Engineer: The surface our nanobody covers is a patch of helices and neighbouring strands on an MBL fold metallo-hydrolase from Paenibacillaceae.

The target sequence is: MQLYAVKFGESPFQSKYVFRDASVNEPMRIPWSYYVARYRGKNILFDVGFRDPPTAEKWGIELIDVEPEVASVVDLSSIDTVFITHSHFDHIDNIDRFPGAQIIIGHDEYEHALQNASLSVRERLLQSNVLTVKEAELFLDTFRFEVVGGHTVGSSVVYFQHDGANYAITGDECYVAENLTARRPIGVFFNTEKNEAFLKKAHGIGVIPLPFHDSGIFQTYKKVTENMVQII

The starting nanobody is: EVQLVESGGGLVQAGGSLRLSCAASGFTVSTYLMTWYRQAPGKEREWVAAILEDGLIVYADSVKGRFTISRDNSKNTVYLQMNSLKPEDTAVYYCNVLVRRTRYSRESYWGQGTQVTVSS

Numbering runs sequentially along each chain, with no antibody scheme. How do the two meet?

Analyst: All structures and binding outcomes here are computed predictions, not laboratory measurements. On the helices, binder W47 lies against target L119, R122, E123 and L126, while CDR2 covers target E111, L114 and Q115. Target R122 forms a salt bridge with binder D61 and a hydrogen bond with the backbone of binder Y59. CDR3 reaches across a loop to the strands.

Engineer: Each round edits the template, meaning the best design so far. In CDR3, R103 forms a salt bridge with target E137. Does R103Y make the binder stick better?

Analyst: No, predicted binding is far worse. The variant cannot be placed reliably, so its contacts are unknown. Tyrosine carries no positive charge, and losing the salt bridge is a plausible cause.

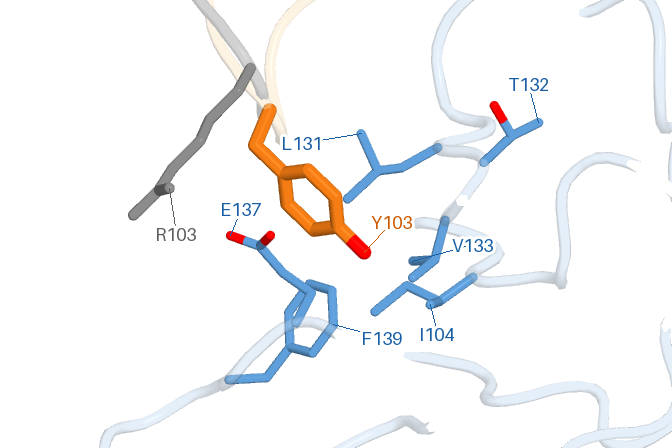
R103Y laid onto the earlier pose near target I104, L131, T132, V133, E137 and F139, with the old side chain gray, the new one orange and target residues blue. Each close-up shows one of several predicted models, with close polar atoms joined by dashes; a bond that most other predictions lack is treated as absent in the text.

Engineer: In CDR1, L33 rests against target L126. With L33M, would the complex be more or less stable?

Analyst: Less stable, by prediction, and no dependable binding arrangement emerges. Methionine is also hydrophobic, but its flexible, unbranched chain may fit the target leucine less well.

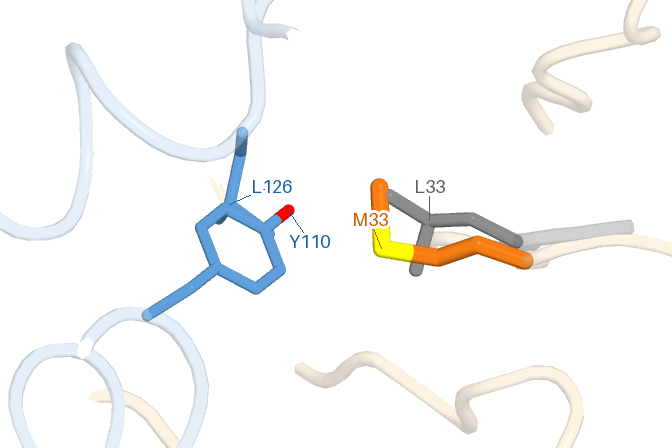
L33M beside target Y110 and L126.

Engineer: L98 in CDR3 sits against target S128. Is the L98W variant predicted to be the better binder?

Analyst: No, predicted far worse. Its position on the target is uncertain, though the large indole ring may well crowd the target loop.

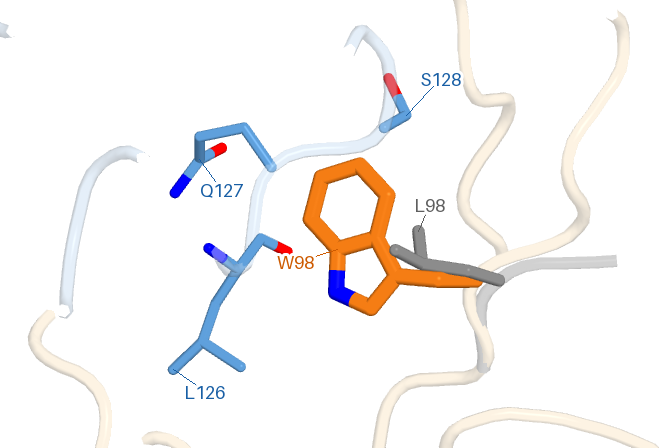
L98W laid onto the earlier pose, with target L126, Q127 and S128.

Engineer: At that same contact with target S128, what impact does L98V have on binding strength?

Analyst: Predicted strength decreases, again without a reliable placement. Valine may fall short where tryptophan is too bulky, suggesting that leucine's size suits this spot. The starting design remains the template.

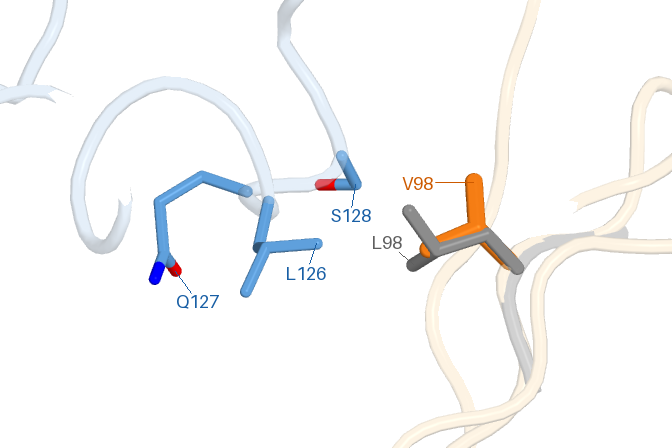
L98V near target L126, Q127 and S128.

Engineer: Y104 in CDR3 lies against target L131 and F139. What does Y104F do to the interaction?

Analyst: It tightens the modelled interaction and enters the template. F104 keeps both contacts, also rests against target E137, and hydrogen-bonds through its backbone to target Q102. Without the hydroxyl, the ring may settle differently on this largely hydrophobic patch.

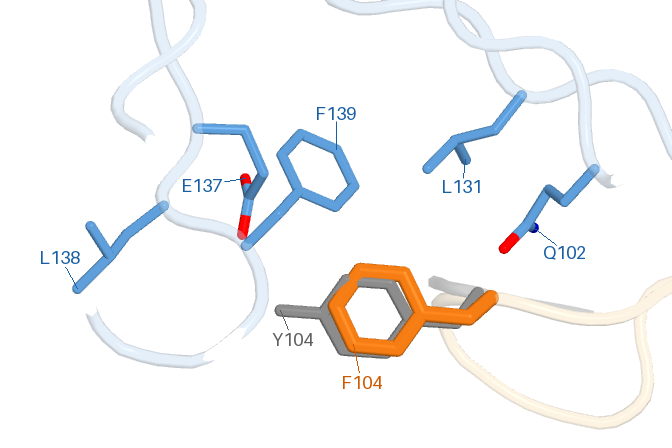
Y104F among target Q102, L131, E137, L138 and F139.

Engineer: In this template, R106 of CDR3 only grazes target S128 and V130. Would R106E count as affinity maturation?

Analyst: No, it sharply erodes predicted affinity and leaves no trustworthy pose. In the starting design, the arginine donates hydrogen bonds to the backbone of target Q127 and V130. Glutamate cannot do that, and its charge probably sits poorly near carbonyl oxygens.

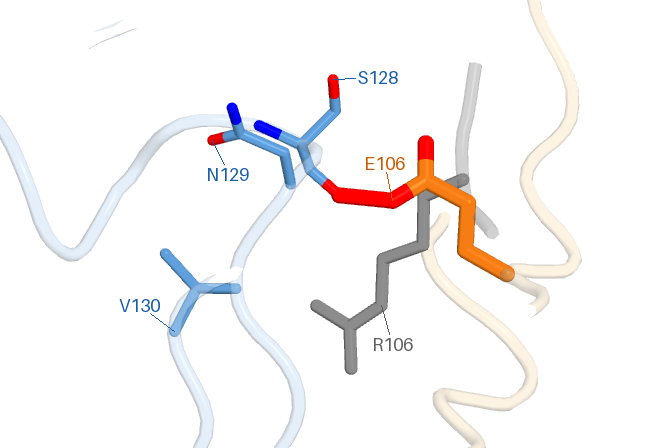
R106E beside target S128, N129 and V130.

Engineer: Back to binder R103 and its salt bridge with target E137. Does R103S help the binder stick?

Analyst: No, it makes predicted binding worse. Serine merely brushes target L131 and the salt bridge is gone, presumably because it has neither the reach nor the charge.

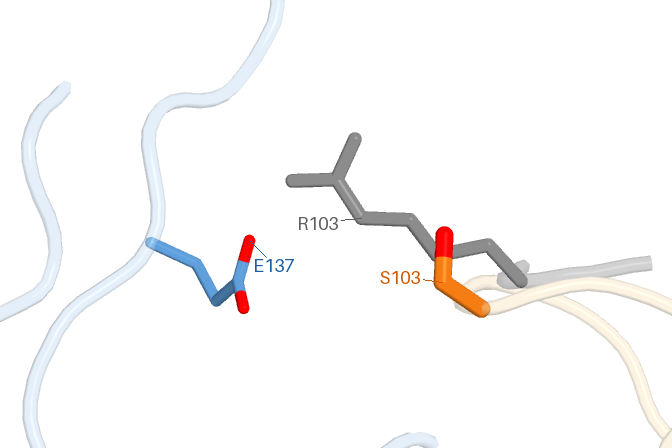
R103S with target E137.

Engineer: Binder R106 still has only glancing contact with target S128 and V130. Would R106K leave the complex more or less stable?

Analyst: More stable in the prediction, so it carries forward. K106 lies against target S128 and hydrogen-bonds to the backbone of target V130, while binder L52 gains contact with target Y110. Lysine keeps the positive charge, and its smaller tip may fit the backbone more easily.

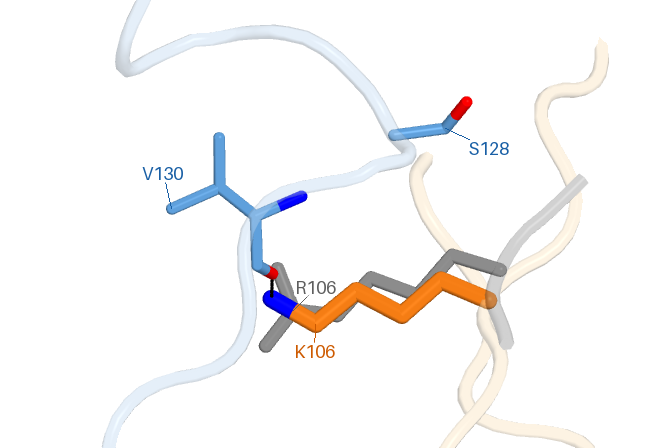
R106K next to target S128 and V130.

Engineer: This round combines D54T, F104Y and S108P. D54 in CDR2 sits near the like charge of target E111. In CDR3, F104 contacts target Q102, L131, E137 and F139, and S108 skims target S128. Is this variant predicted to bind better?

Analyst: Yes, predicted better, and all three edits join the template. T54 hydrogen-bonds to target E111. Y104 keeps target L131 and F139 but loses the other contacts, and P108 still only skims target S128. Trading repulsion for a hydrogen bond is an appealing explanation, but the edits arrive together, so none can take the credit.

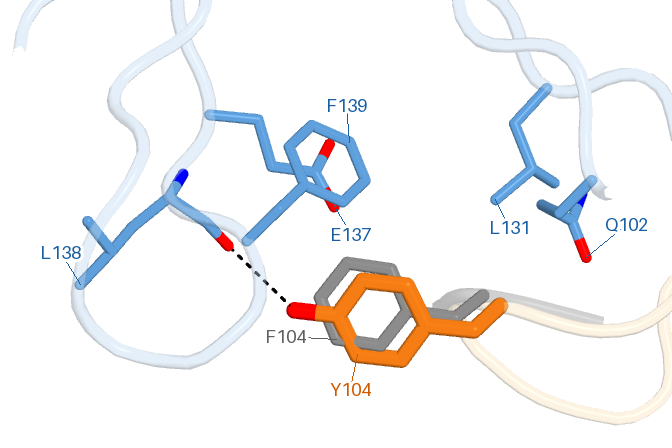
F104Y among target Q102, L131, E137, L138 and F139.

Engineer: V58 in CDR2 leans on target L114. How does V58A affect binding strength?

Analyst: Computed strength increases, and the template takes the edit. A58 still contacts target L114. Elsewhere, binder A50 now meets target L126, binder L56 meets target L114, and the backbone of binder I57 hydrogen-bonds to target Q115. The smaller side chain probably lets CDR2 settle closer to the helices.

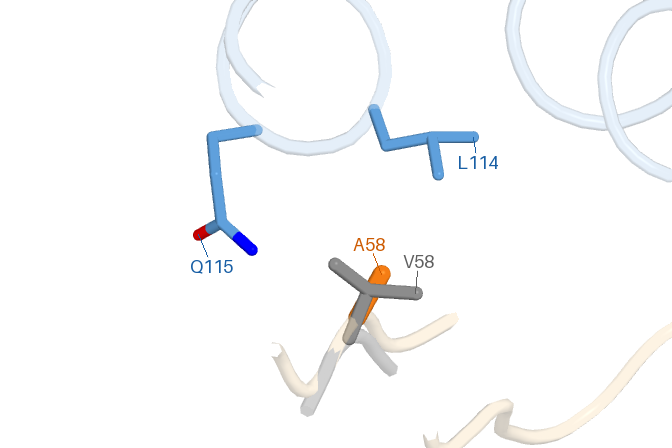
V58A beside target L114 and Q115.

Engineer: Binder R103 now lies along target L131, hydrogen-bonds to the backbone of target T132 and pairs with target E137. What does R103N do to the interaction?

Analyst: It loosens the predicted interaction. Asparagine keeps only a faint contact with target L131. Polarity alone apparently cannot replace a long, charged side chain.

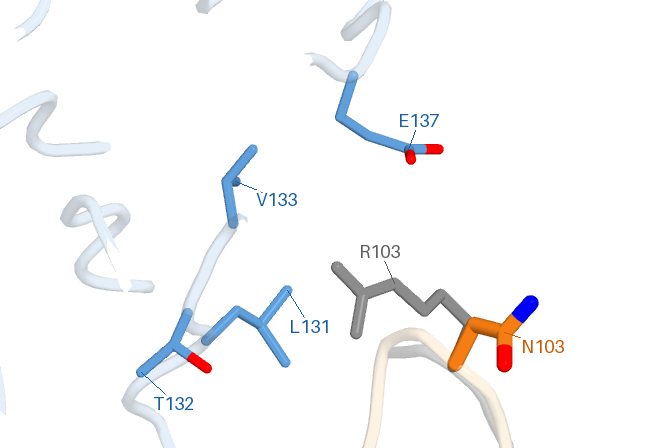
R103N near target L131, T132, V133 and E137.

Engineer: Binder T54 hydrogen-bonds to target E111. Would T54S mature affinity?

Analyst: No, predicted affinity stays about flat, and the template keeps threonine. Serine makes the same bond, which suggests that the hydroxyl matters more than the methyl group.

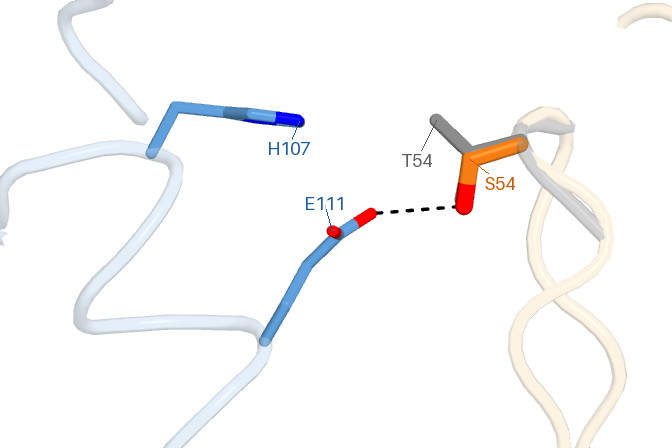
T54S with target H107 and E111.

Engineer: I57 in CDR2 bonds through its backbone to target Q115. Does I57V make the binder stick better?

Analyst: No, modelled binding stays roughly where it is, so isoleucine remains. Valine keeps the hydrogen bond, as might be expected of a backbone contact. Binder L56 loses its contact with target L114, at no evident cost.

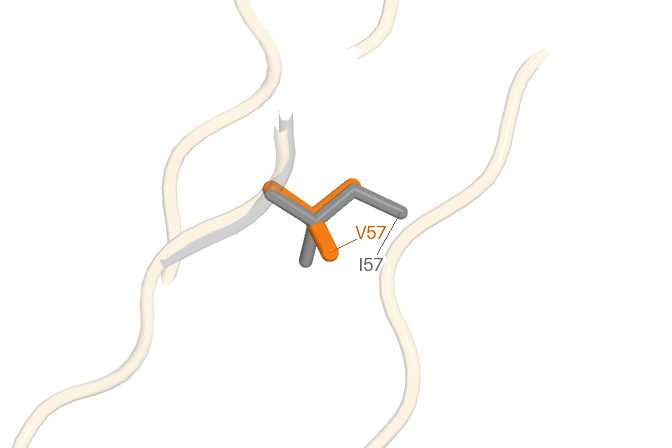
I57V, with no target residue close enough to be drawn.

Engineer: Take binder R103 again, with its contacts to target L131, T132 and E137. Would R103L make the complex more or less stable?

Analyst: Less stable, as computed. Leucine only brushes target L131 and E137. Binder Y104 gains a backbone hydrogen bond to target Q102, but that apparently does not repay the loss of arginine's polar contacts.

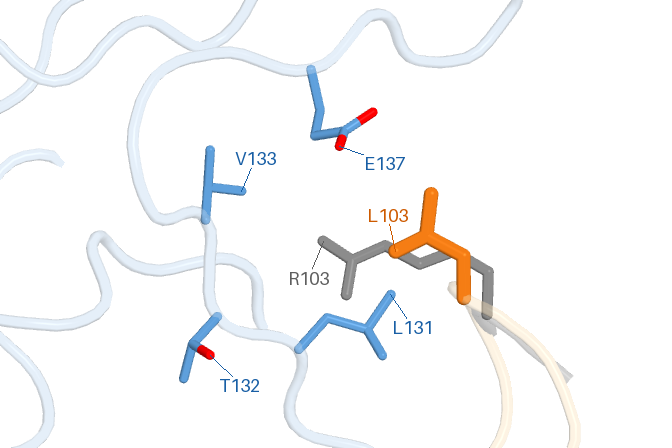
R103L near target L131, T132, V133 and E137.

Engineer: L52 in CDR2 nestles against target Y110, E111 and L114. Is L52N predicted to be the better binder?

Analyst: No, predicted far worse. The binder adopts a different pose, with N52 hydrogen-bonding to the backbone of target L126. A polar amide probably cannot supply the hydrophobic packing that holds CDR2 on its helix.

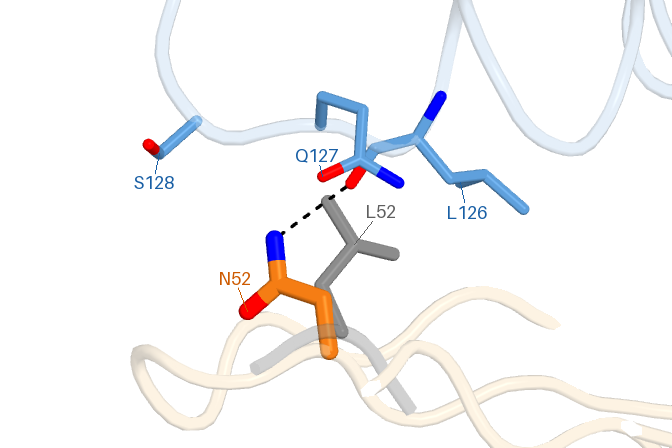
L52N with the old binder laid onto the new pose, near target L126, Q127 and S128.

Engineer: T102 in CDR3 makes no lasting contact with the target. What is the impact of T102S on binding strength?

Analyst: Predicted strength is essentially unaffected, and threonine stays. Serine finds no consistent partner either, so the interface likely has little to gain or lose from this swap.

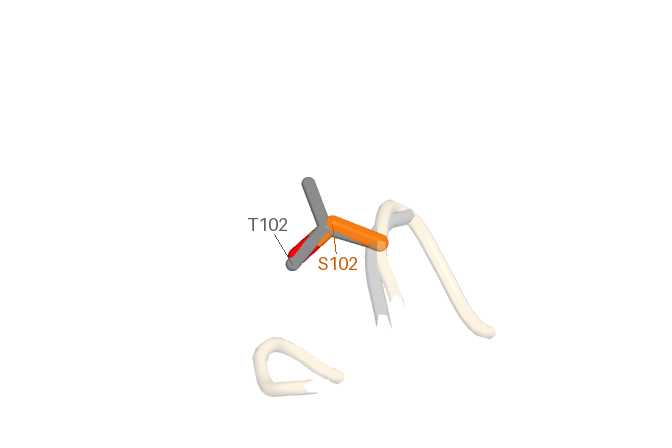
T102S, with no target residue near enough to be drawn.

Engineer: Binder R103 holds target L131, T132 and E137 as before. What does R103M do to the interaction?

Analyst: It loosens the modelled interaction. Methionine just grazes target L131 and E137, and binder Y104 loses a hydrogen bond that it makes to target E137 in the template. Even a long, flexible chain seems insufficient without arginine's charged, hydrogen-bonding tip.

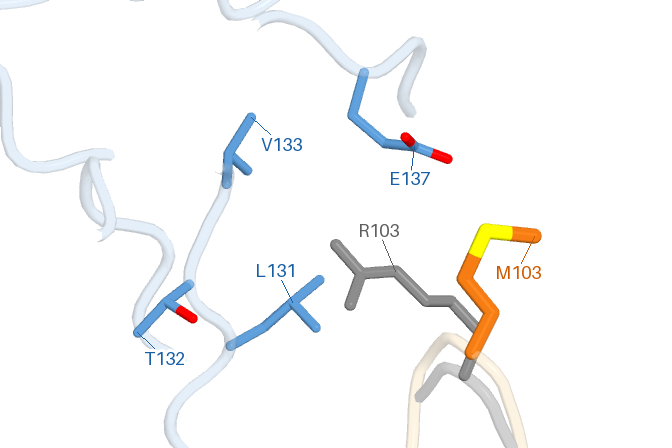
R103M near target L131, T132, V133 and E137.

Engineer: Which design comes out best overall?

Analyst: The template reached with V58A, which has a confidently modelled interface and is predicted to bind far better than the start. It carries D54T, V58A, R106K and S108P, with binder position 104 back at its original tyrosine.

Its sequence is: EVQLVESGGGLVQAGGSLRLSCAASGFTVSTYLMTWYRQAPGKEREWVAAILETGLIAYADSVKGRFTISRDNSKNTVYLQMNSLKPEDTAVYYCNVLVRRTRYSKEPYWGQGTQVTVSS

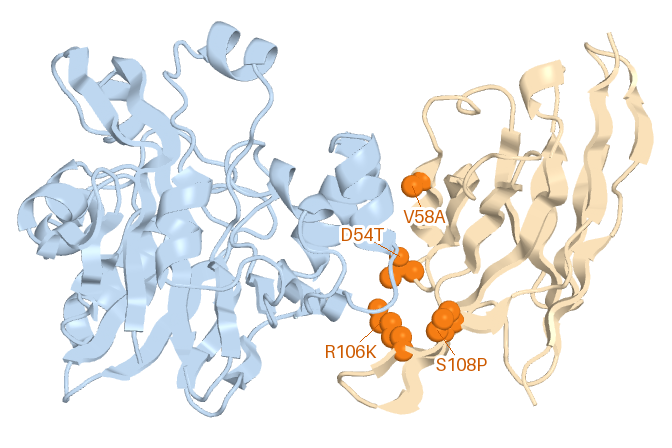
The whole final complex, with the target pale blue, the binder pale orange and the side chains that differ from the start as orange spheres.

Engineer: So what does this target want from a binder?

Analyst: On the helices, the predictions favor hydrophobic side chains of well-matched size: binder L52 against target Y110, E111 and L114, binder L33 against target L126, and a small alanine at binder position 58. Facing target E111, threonine and serine do about equally well at binder position 54. Binder W47, Y59 and D61 keep their contacts around target R122, though no edit tests them.

Along the loop and strands, they favor leucine at binder position 98, arginine at 103 to pair with target E137, and lysine at 106 to reach the backbone of target V130. An aromatic ring at binder position 104 covers target L131 and F139. Phenylalanine does better as a lone edit, and tyrosine returns only alongside other edits, so the choice in the final design is open.

The predictions disfavor replacing binder R103 with any of the uncharged residues tried, and likewise methionine at 33 or valine at 98. The edits most to avoid are tyrosine at 103, bulky tryptophan at 98, acidic glutamate at 106 and polar asparagine at 52.